A histidine on a β-strand of FabZ, the 3-hydroxyacyl-[acyl-carrier-protein] dehydratase of Rickettsia africae, marks the site considered here. Around it, neighbouring strands and short loops present a mixture of threonines, hydrophobic side chains and charges of both signs.

The target sequence is: MIIDITEIMDWIPHRYPFLLVDRVLKIDPNKSITGIKNVTVNEPQFTGHFPARPVMPGVLMVEAMAQLAAVLVAKSLGSTKNKEVFLMTIENAKFRRIVQPGDTMYIHAVIDQQRANVWKFSSTVTVEGEIAAESKFTAMIKDKT

The binder is an antibody Fv, which starts as: VH: QVQLQESGPGLVKPSETLSLTCTVSGFSLDGDLWHWVRQAPGKGLEWLGVITSLGVTNYNTPFTSRLTISVDTSKNQFSLKLSSVTAADTAVYYCARTGRSQFDHWGQGTLVTVSS VL: EIVLTQSPDFQSVTPKEKVTITCRASQSVRNFLHWYQQKPDQSPKLLIKHASELASGIPSRFSGSGSGTDFTLTINSLEAEDAATYYCQQYDAFEYTFGQGTKLEIK

The predicted pose of the binder on its target:
Amino acid sequence: MIIDITEIMDWIPHRYPFLLVDRVLKIDPNKSITGIKNVTVNEPQFTGHFPARPVMPGVLMVEAMAQLAAVLVAKSLGSTKNKEVFLMTIENAKFRRIVQPGDTMYIHAVIDQQRANVWKFSSTVTVEGEIAAESKFTAMIKDKT
Amino acid sequence: QVQLQESGPGLVKPSETLSLTCTVSGFSLDGDLWHWVRQAPGKGLEWLGVITSLGVTNYNTPFTSRLTISVDTSKNQFSLKLSSVTAADTAVYYCARTGRSQFDHWGQGTLVTVSS
Amino acid sequence: EIVLTQSPDFQSVTPKEKVTITCRASQSVRNFLHWYQQKPDQSPKLLIKHASELASGIPSRFSGSGSGTDFTLTINSLEAEDAATYYCQQYDAFEYTFGQGTKLEIK
Repeated sequence: MIIDITEIMDWIPHRYPFLLVDRVLKIDPNKSITGIKNVTVNEPQFTGHFPARPVMPGVLMVEAMAQLAAVLVAKSLGSTKNKEVFLMTIENAKFRRIVQPGDTMYIHAVIDQQRANVWKFSSTVTVEGEIAAESKFTAMIKDKT
Repeated sequence: QVQLQESGPGLVKPSETLSLTCTVSGFSLDGDLWHWVRQAPGKGLEWLGVITSLGVTNYNTPFTSRLTISVDTSKNQFSLKLSSVTAADTAVYYCARTGRSQFDHWGQGTLVTVSS
Repeated sequence: EIVLTQSPDFQSVTPKEKVTITCRASQSVRNFLHWYQQKPDQSPKLLIKHASELASGIPSRFSGSGSGTDFTLTINSLEAEDAATYYCQQYDAFEYTFGQGTKLEIK
């Protein structure tokens, strides 16, 4: 099932310049999600990272994983568009390949564990079929006050 | 020198769970992608799924409800479980590695027959 | 799900002739497609990577072309050792699926 950017914006609150997921390609509620982020030279981080050589920051790749995981959680719960999602931990993050403008990041996230409002994930980013980044992370989903 | 070796029962009864383990020697699981692929008699290659050393999995769509792939980095092994098997699941099962998106190392394969 | 359909399923061919095998994807895979050769009782061997790049050690009579949904493997001046089954394999979207295979036999 494909979910376009307008529907993604219905499920998560992130917006320019900090919305880092372009499309969902496949979703299995309560299990996994696959999506993409196209990396382009006009993104604001490349003005500083780095002025002479644009390189996608590794921490923004983990942020993209977390945003896609938030879409998975929102779709799995069915009515959490107004819930706040807080990243609690990032674990075992590894960056294996430079990502740069012109690349498409294929982001895959899997729910490892869910207990109450705490969710654990494992995620990978691939570019042209190769691992560019991997991480485990934990998020808390909290009702909006 | 990288070697992959499948192990597990060669005969499984219908409706039961097919279970295989791939032991990897000469190479760490870290950083590469690890796959299960099968080939039914007289048929082509069928990709079942992939796992990373962190346990991130993706499965071929027809198998998402029946297939579980897991990894044990302490033993340098990854495993397959396929539930509710039928005669259609009879095949040679291979474990394999992709480096740079290419299948570059294969186990020798193990025949699993699903029969009463 | 991305489905790869090869054509033909089977072909009996004469040495020295040109052979063309096609692979059609159900949706675009850009150029994220490899070609493999498998001989009986052997693991698949990489022939063409990224749709068109000849793999190391592969004879120049093999070539690949295409992008998007339509891909072609060509064997120019077939040799007897080329009797095998050929597979296309895509690697888009964290999936690594194969076409059904094309078997070539020598007359």

That histidine is His108. Target residues carry no prefix, while H: and L: mark the binder's heavy and light chains, each numbered sequentially rather than by an antibody scheme. All structures and changes in binding here come from computation, not experiment.

At the start, CDR-H2 lies across the strands bearing His108, Thr124 and Glu134, and CDR-H1 reaches Lys94, Arg96 and Ile131. CDR-H3 sits by Gly129 and Glu130, while the light chain extends from Glu128 over Tyr106 to Lys26. Each mutant is built from, and compared with, the best design so far, called the reference.

The first mutant combines H:Arg100 to Lys with L:Tyr96 to Trp and ranks slightly higher. The arginine, in CDR-H3, rests against Glu130, which the lysine only grazes. The tyrosine, in CDR-L3, forms a hydrogen bond to the Gly129 backbone, whereas the tryptophan has no consistent partner on the target. These thinner contacts do not explain the gain, and this mutant cannot divide the credit. Both substitutions enter the reference.

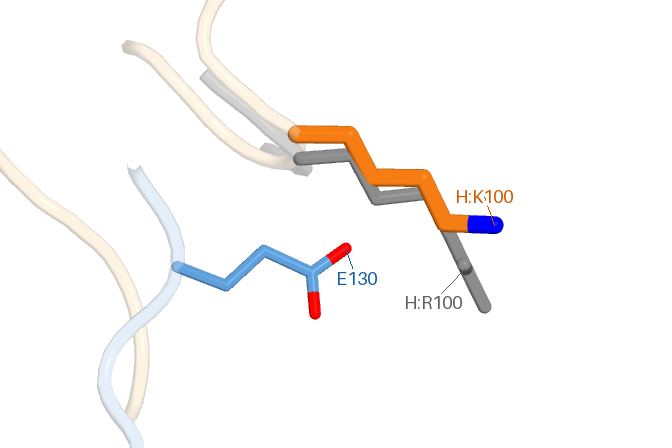
H:Arg100 to Lys beside Glu130, with the old side chain gray, the new one orange and target residues blue, as in all the close-ups. The close-ups each come from a single predicted structure, whose polar contacts are dashed; the text follows the consensus of the predictions, so the two can differ.

With H:Leu33 to Phe, in CDR-H1, the Fv is predicted to bind more tightly. Leucine touches Ile131, while the ring spans both Ile131 and Thr126, probably covering more nonpolar surface. The light chain adjusts too: L:Tyr91 exchanges its contact with Glu128 for a hydrogen bond to Thr126, and L:Asp92 loses its hydrogen bond to Tyr106. The phenylalanine is carried forward.

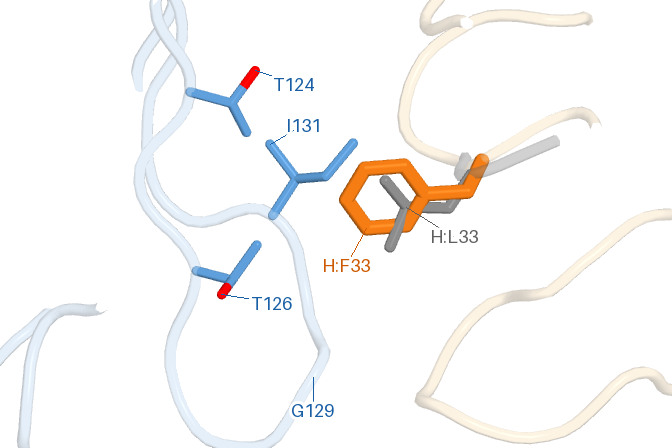
H:Leu33 to Phe, with Thr124, Thr126, Gly129 and Ile131.

H:Thr52 to Lys, in CDR-H2, ranks far lower. The threonine hydrogen-bonds to Glu134, and lysine might seem a natural partner for that carboxylate, yet the mutant cannot be placed reliably on the target. A likely reason is size: where a short side chain already reaches its partner, a long one may have nowhere to go. Threonine stays.

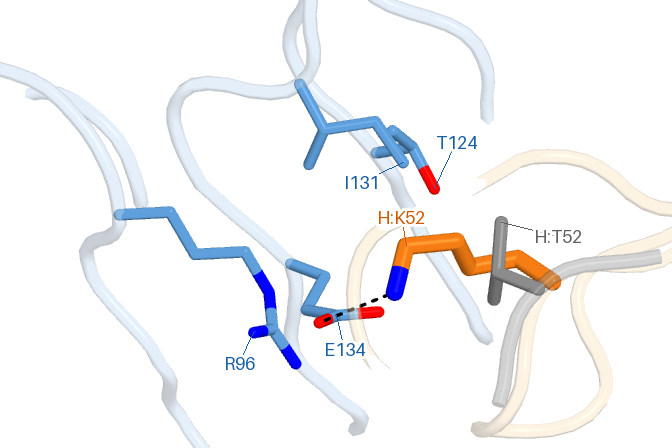
H:Thr52 to Lys among Arg96, Thr124, Ile131 and Glu134.

In CDR-L1, L:Phe32 to Met is predicted to bind more weakly. Either side chain lies against Glu128, and H:Phe33 even gains a contact with Thr124, so the contacts alone do not account for the loss. Perhaps a flat, rigid ring supports this target loop better than a flexible chain does. The reference keeps L:Phe32.

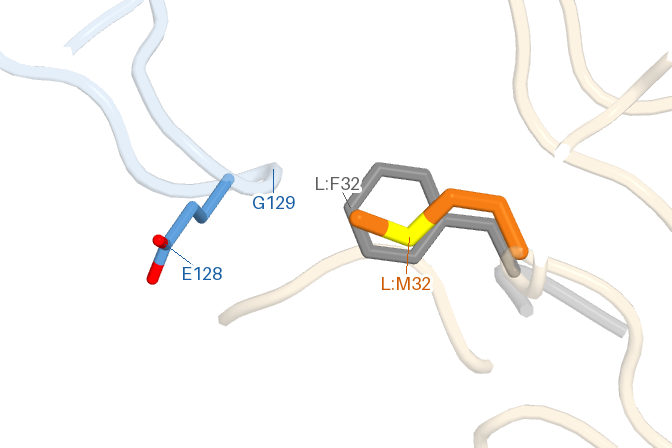
L:Phe32 to Met next to Glu128 and Gly129.

H:Lys100 to Arg restores the starting residue in CDR-H3, and the mutant ranks lower. In the current reference, lysine both lies along Glu130 and forms a salt bridge with it; arginine keeps only the salt bridge. Since the charge is the same, shape is the likelier cause. Lysine remains, and this isolated comparison suggests that it contributes to the first mutant's gain.

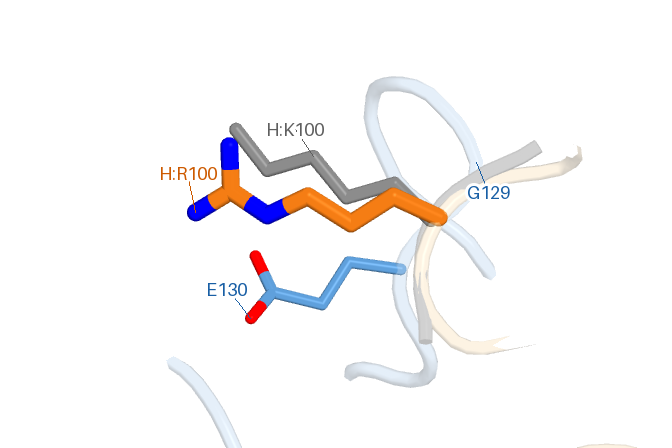
H:Lys100 to Arg, with Gly129 and Glu130.

H:Phe33 to His leaves the ranking about the same. The smaller, more polar ring holds on to Ile131 but no longer reaches Thr126. Meanwhile H:Thr52 comes against Ile131, which may compensate, and L:Arg30 loses its hydrogen bond to Tyr106. Either aromatic ring appears acceptable here, and the reference retains phenylalanine.

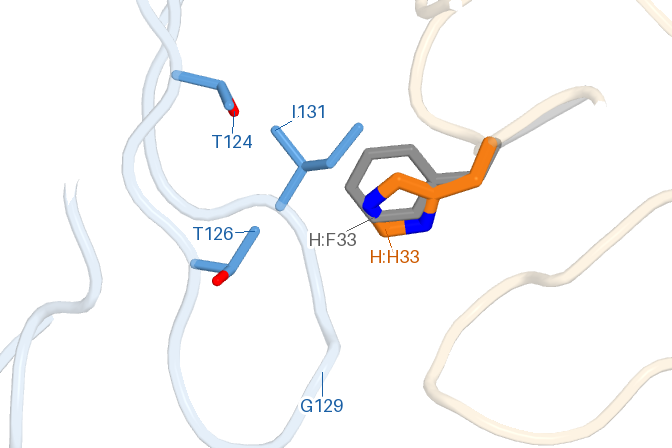
H:Phe33 to His near Thr124, Thr126, Gly129 and Ile131.

A mutant pairing H:Leu54 to Thr with H:Lys100 to Ile is predicted to bind far more weakly. In the reference, the CDR-H2 leucine nestles among Asn92, Glu134, Ser135 and Lys136, with a backbone hydrogen bond to Lys136, and H:Lys100 pairs with Glu130. The mutant yields no trustworthy complex. It gives up nonpolar bulk at one position and charge at the other, and either loss could be responsible. Neither substitution is kept.

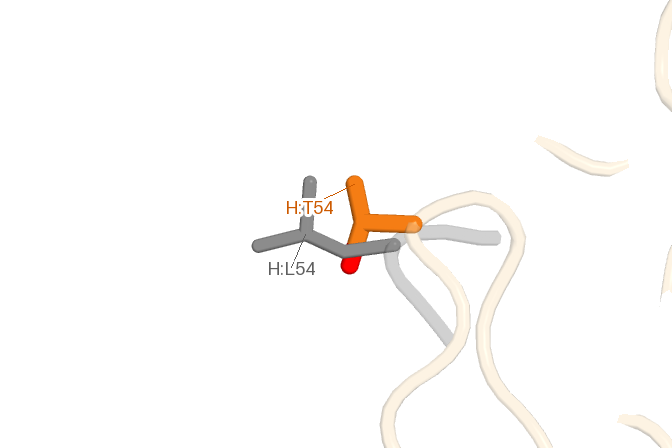
H:Leu54 to Thr, with the old binder laid onto the new pose and no target residue near enough to draw.

L:Ala93 to Ile, in CDR-L3, ranks about level with the reference. Alanine only skims Leu25, Thr34 and Tyr106, whereas isoleucine sits against Tyr106. L:Asp92 regains its hydrogen bond to Tyr106, L:Tyr91 meets Glu128 and H:Ser101 meets Gly129. Across the interface, however, H:Asp30 loses its salt bridge to Lys94, and H:Leu54 loses packing against Ser135 and Lys136. Gains and losses seem to cancel, and alanine stays.

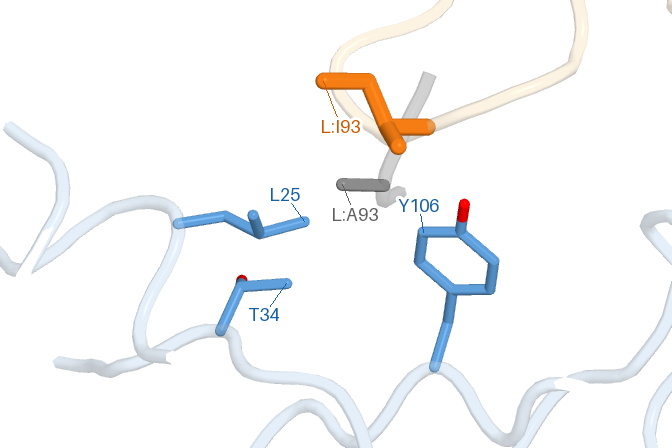
L:Ala93 to Ile facing Leu25, Thr34 and Tyr106.

Together, H:Leu54 to Trp and L:Phe94 to Leu rank far lower. In the reference, H:Leu54 sits between Asn92 and the strand from Glu134 to Lys136, while the CDR-L3 phenylalanine covers Tyr106, Ile107, His108, Thr124 and Thr126. The mutant's position on the target is too uncertain to assign contacts. Tryptophan may crowd the first site, leucine may cover too little of the second, or both may be true. The reference is unchanged.

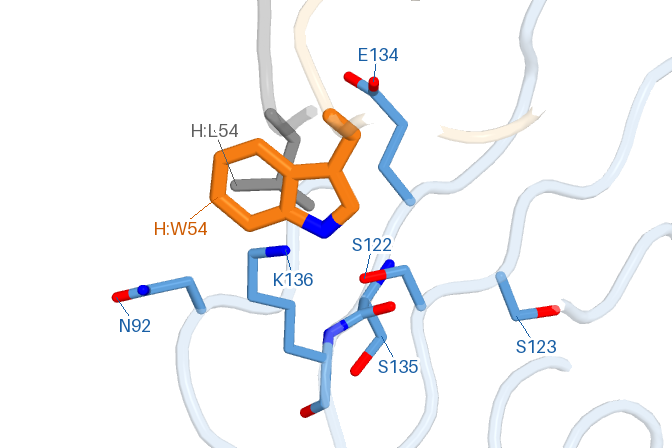
H:Leu54 to Trp, with Asn92, Ser122, Ser123, Glu134, Ser135 and Lys136.

H:Leu54 to Ile is predicted to bind more tightly. The isomer preserves the backbone hydrogen bond to Lys136 and the contacts with Glu134 and Ser135, while its side chain leans on Lys94 in place of Asn92 and Lys136. The same nonpolar bulk, branched closer to the backbone, may simply fit this surface better. Isoleucine joins the reference.

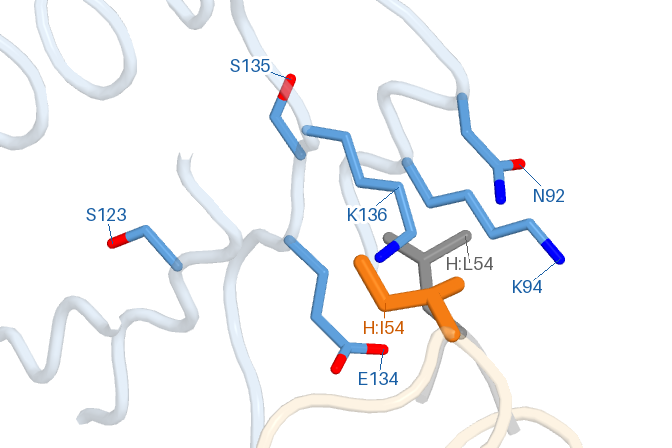
H:Leu54 to Ile, with Asn92, Lys94, Ser123, Glu134, Ser135 and Lys136.

Further along CDR-H2, H:Thr57 to His makes little difference to predicted binding. Both residues form a backbone hydrogen bond to His108, and the ring adds a contact with Val110. Elsewhere H:Ile54 settles against Lys136 and L:Arg30 forms a salt bridge with Glu128, but H:Asp30 comes close to Glu134. Repulsion between those two carboxylates may offset the additions. Threonine is retained.

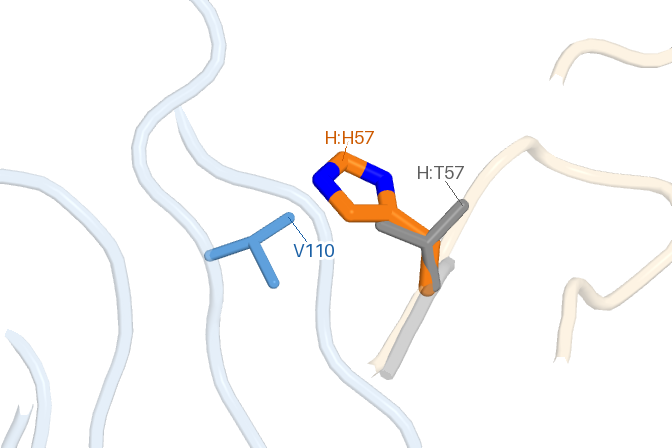
H:Thr57 to His beside Val110.

H:Gly31 to Gln, in CDR-H1, is predicted to bind far more weakly. Glycine only brushes Arg96 and Ile131, and with glutamine no dependable binding arrangement emerges. A residue with little contact can still matter: glycine may allow a close approach, or a backbone conformation, that a larger residue prevents. Glycine stays.

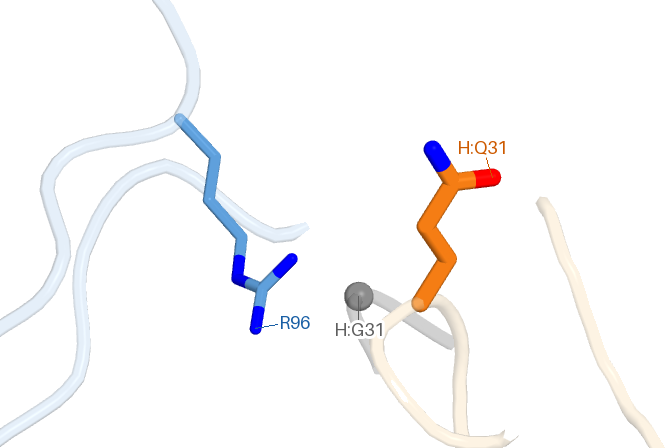
H:Gly31 to Gln next to Arg96.

H:Phe33 to Leu, a return to the starting residue, probably ranks lower. Leucine keeps Ile131 but gives up Thr126. H:Thr52 gains a contact with Ile131 and H:Ser53 a hydrogen bond to Arg96, while L:Phe94 loses Tyr106 and Ile107. Histidine also misses Thr126 without an evident penalty, so a flat ring may matter more than that particular contact. The reference keeps phenylalanine.

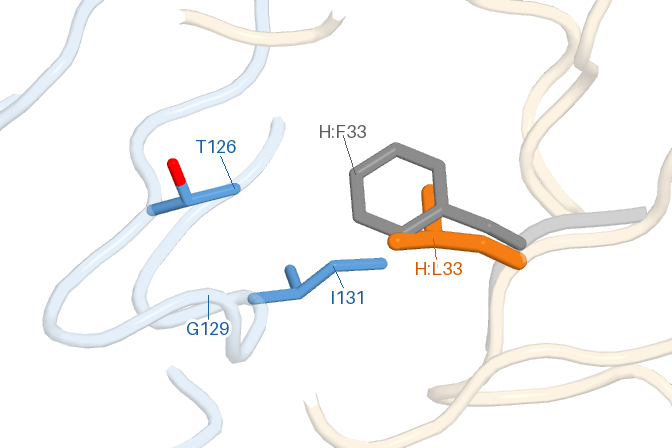
H:Phe33 to Leu, with Thr126, Gly129 and Ile131.

With H:Asn58 to Gln, in CDR-H2, the design ranks far lower. Asparagine lies against His108, whereas the glutamine mutant has no well-defined place on the target. Both side chains end in an amide and differ by just one methylene group, which suggests that there is little spare room beside this histidine. Asparagine remains.

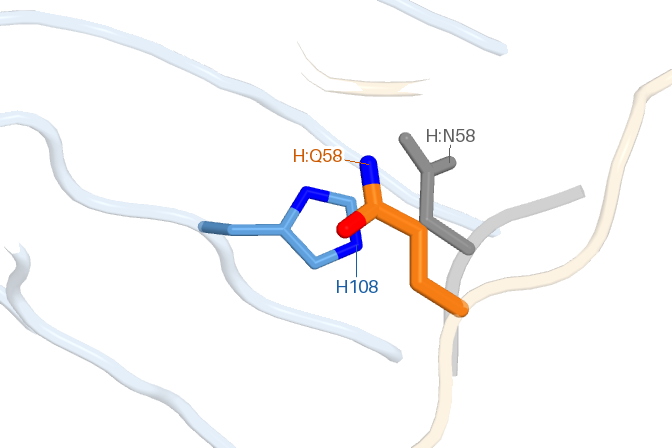
H:Asn58 to Gln facing His108.

H:Lys100 to Arg, now made in the reference that carries H:Ile54, is predicted to bind far more weakly. Here lysine rests on Glu130 without a salt bridge, and the arginine mutant cannot be modelled on the target with confidence. The direction agrees with the earlier comparison, but the penalty is larger. The broad guanidinium group may fit poorly, to a degree that depends on the rest of the interface. Lysine is kept.

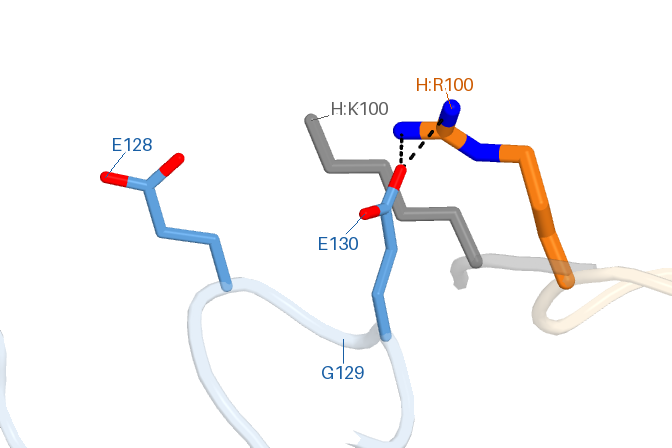
H:Lys100 to Arg near Glu128, Gly129 and Glu130.

The mutant carrying H:Thr52 to His ranks far lower. Threonine both touches Glu134 and hydrogen-bonds to it, while histidine gives no reliable complex. Lysine and histidine can each donate a hydrogen bond, but both are larger than threonine, so their shared result points toward limited space. H:Thr52 stays in the reference.

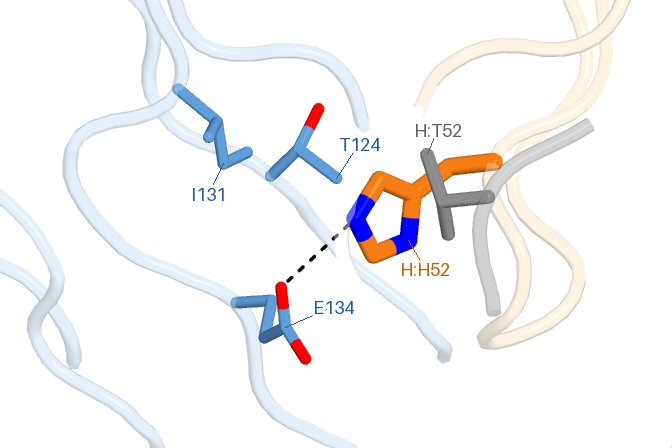
H:Thr52 to His among Thr124, Ile131 and Glu134.

In CDR-H3, H:Ser101 to Gly is predicted to bind more tightly. Both residues make only glancing contact with Gly129, so the contacts offer no explanation. Removing the side chain may let the binder's loop adopt a more comfortable conformation. Glycine is carried forward.

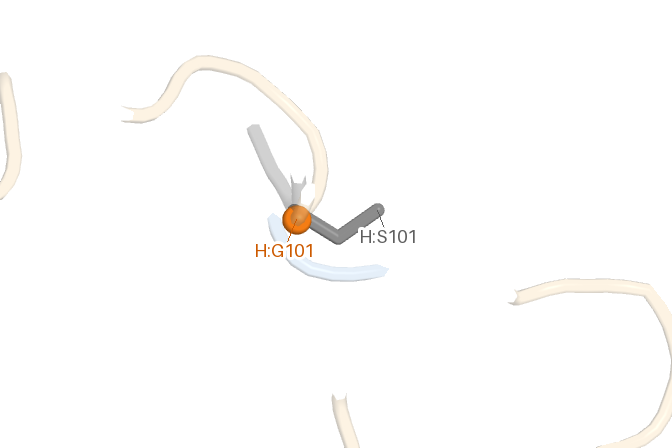
H:Ser101 to Gly, with no target residue near enough to draw.

H:Thr57 to His, repeated in the reference that carries H:Gly101, again ranks about the same. The backbone hydrogen bond to His108 persists, and the ring once more reaches Val110. H:Asp30 gains a salt bridge to Lys94, H:Val56 meets His108, and H:Ile54 shifts its packing from Lys94 to Lys136. A position that bonds through the backbone may depend little on its side chain. Threonine stays.

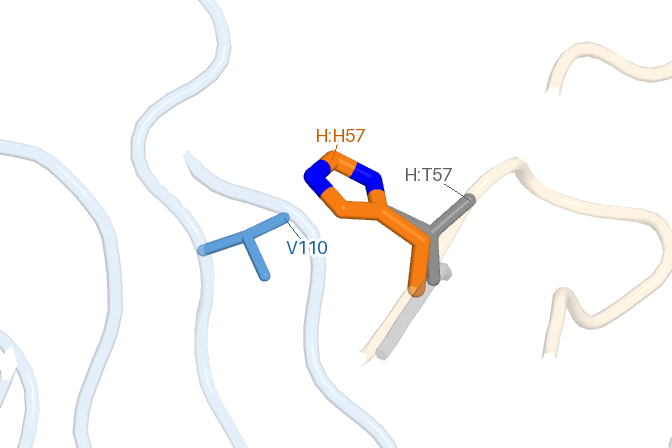
H:Thr57 to His, with Val110.

The best design overall combines H:Leu33 to Phe, H:Leu54 to Ile, H:Arg100 to Lys, H:Ser101 to Gly and L:Tyr96 to Trp, although the tryptophan's own effect is never isolated. It ranks far higher than the starting Fv, and its interface is predicted with confidence.

Its sequence is: VH: QVQLQESGPGLVKPSETLSLTCTVSGFSLDGDFWHWVRQAPGKGLEWLGVITSIGVTNYNTPFTSRLTISVDTSKNQFSLKLSSVTAADTAVYYCARTGKGQFDHWGQGTLVTVSS VL: EIVLTQSPDFQSVTPKEKVTITCRASQSVRNFLHWYQQKPDQSPKLLIKHASELASGIPSRFSGSGSGTDFTLTINSLEAEDAATYYCQQYDAFEWTFGQGTKLEIK

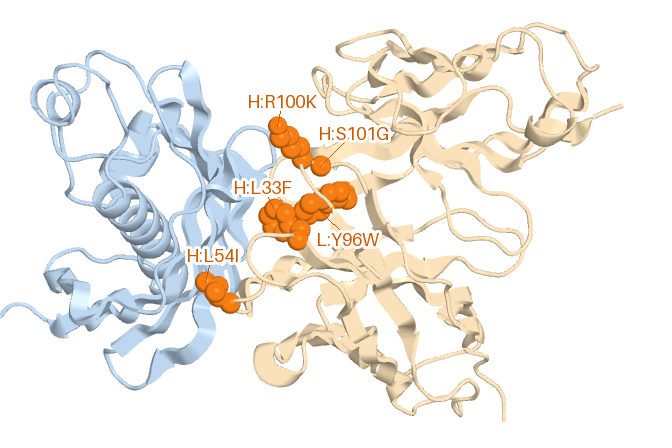
The whole final complex, with the target pale blue, the binder pale orange and the side chains that differ from the start as orange spheres.

Against this face of FabZ, the predictions favor a closely fitted CDR-H2. That means a small hydrogen-bonding residue, H:Thr52, at Glu134; a medium, branched hydrophobe, H:Ile54, among Asn92, Lys94, Glu134 and Ser135; and a short amide, H:Asn58, at His108. H:Val56 covers Ser122 and Ser123, while backbone hydrogen bonds link H:Ile54 to Lys136 and H:Thr57 to His108.

Around that loop, they favor aromatic rings: H:Phe33 over Thr126 and Ile131, where histidine does about as well, and L:Phe32 against Glu128. L:Phe94 spreads across the strands around His108, though its replacement is examined only in a double mutant. At the edges, H:Asp30 pairs with Arg96 and L:Glu95 with Lys26, and H:Lys100 is preferred to arginine beside Glu130. H:Gly31 and H:Gly101 both outrank the alternatives tried, despite scarcely meeting the target.

The predictions disfavor extra bulk at H:Gly31, H:Thr52 and H:Asn58, even when the new chemistry looks complementary. They also disfavor the double mutants that put threonine or tryptophan in place of H:Leu54. The larger side chains tried at H:Thr57 and L:Ala93 are tolerated, but their added contacts bring no predicted gain in binding.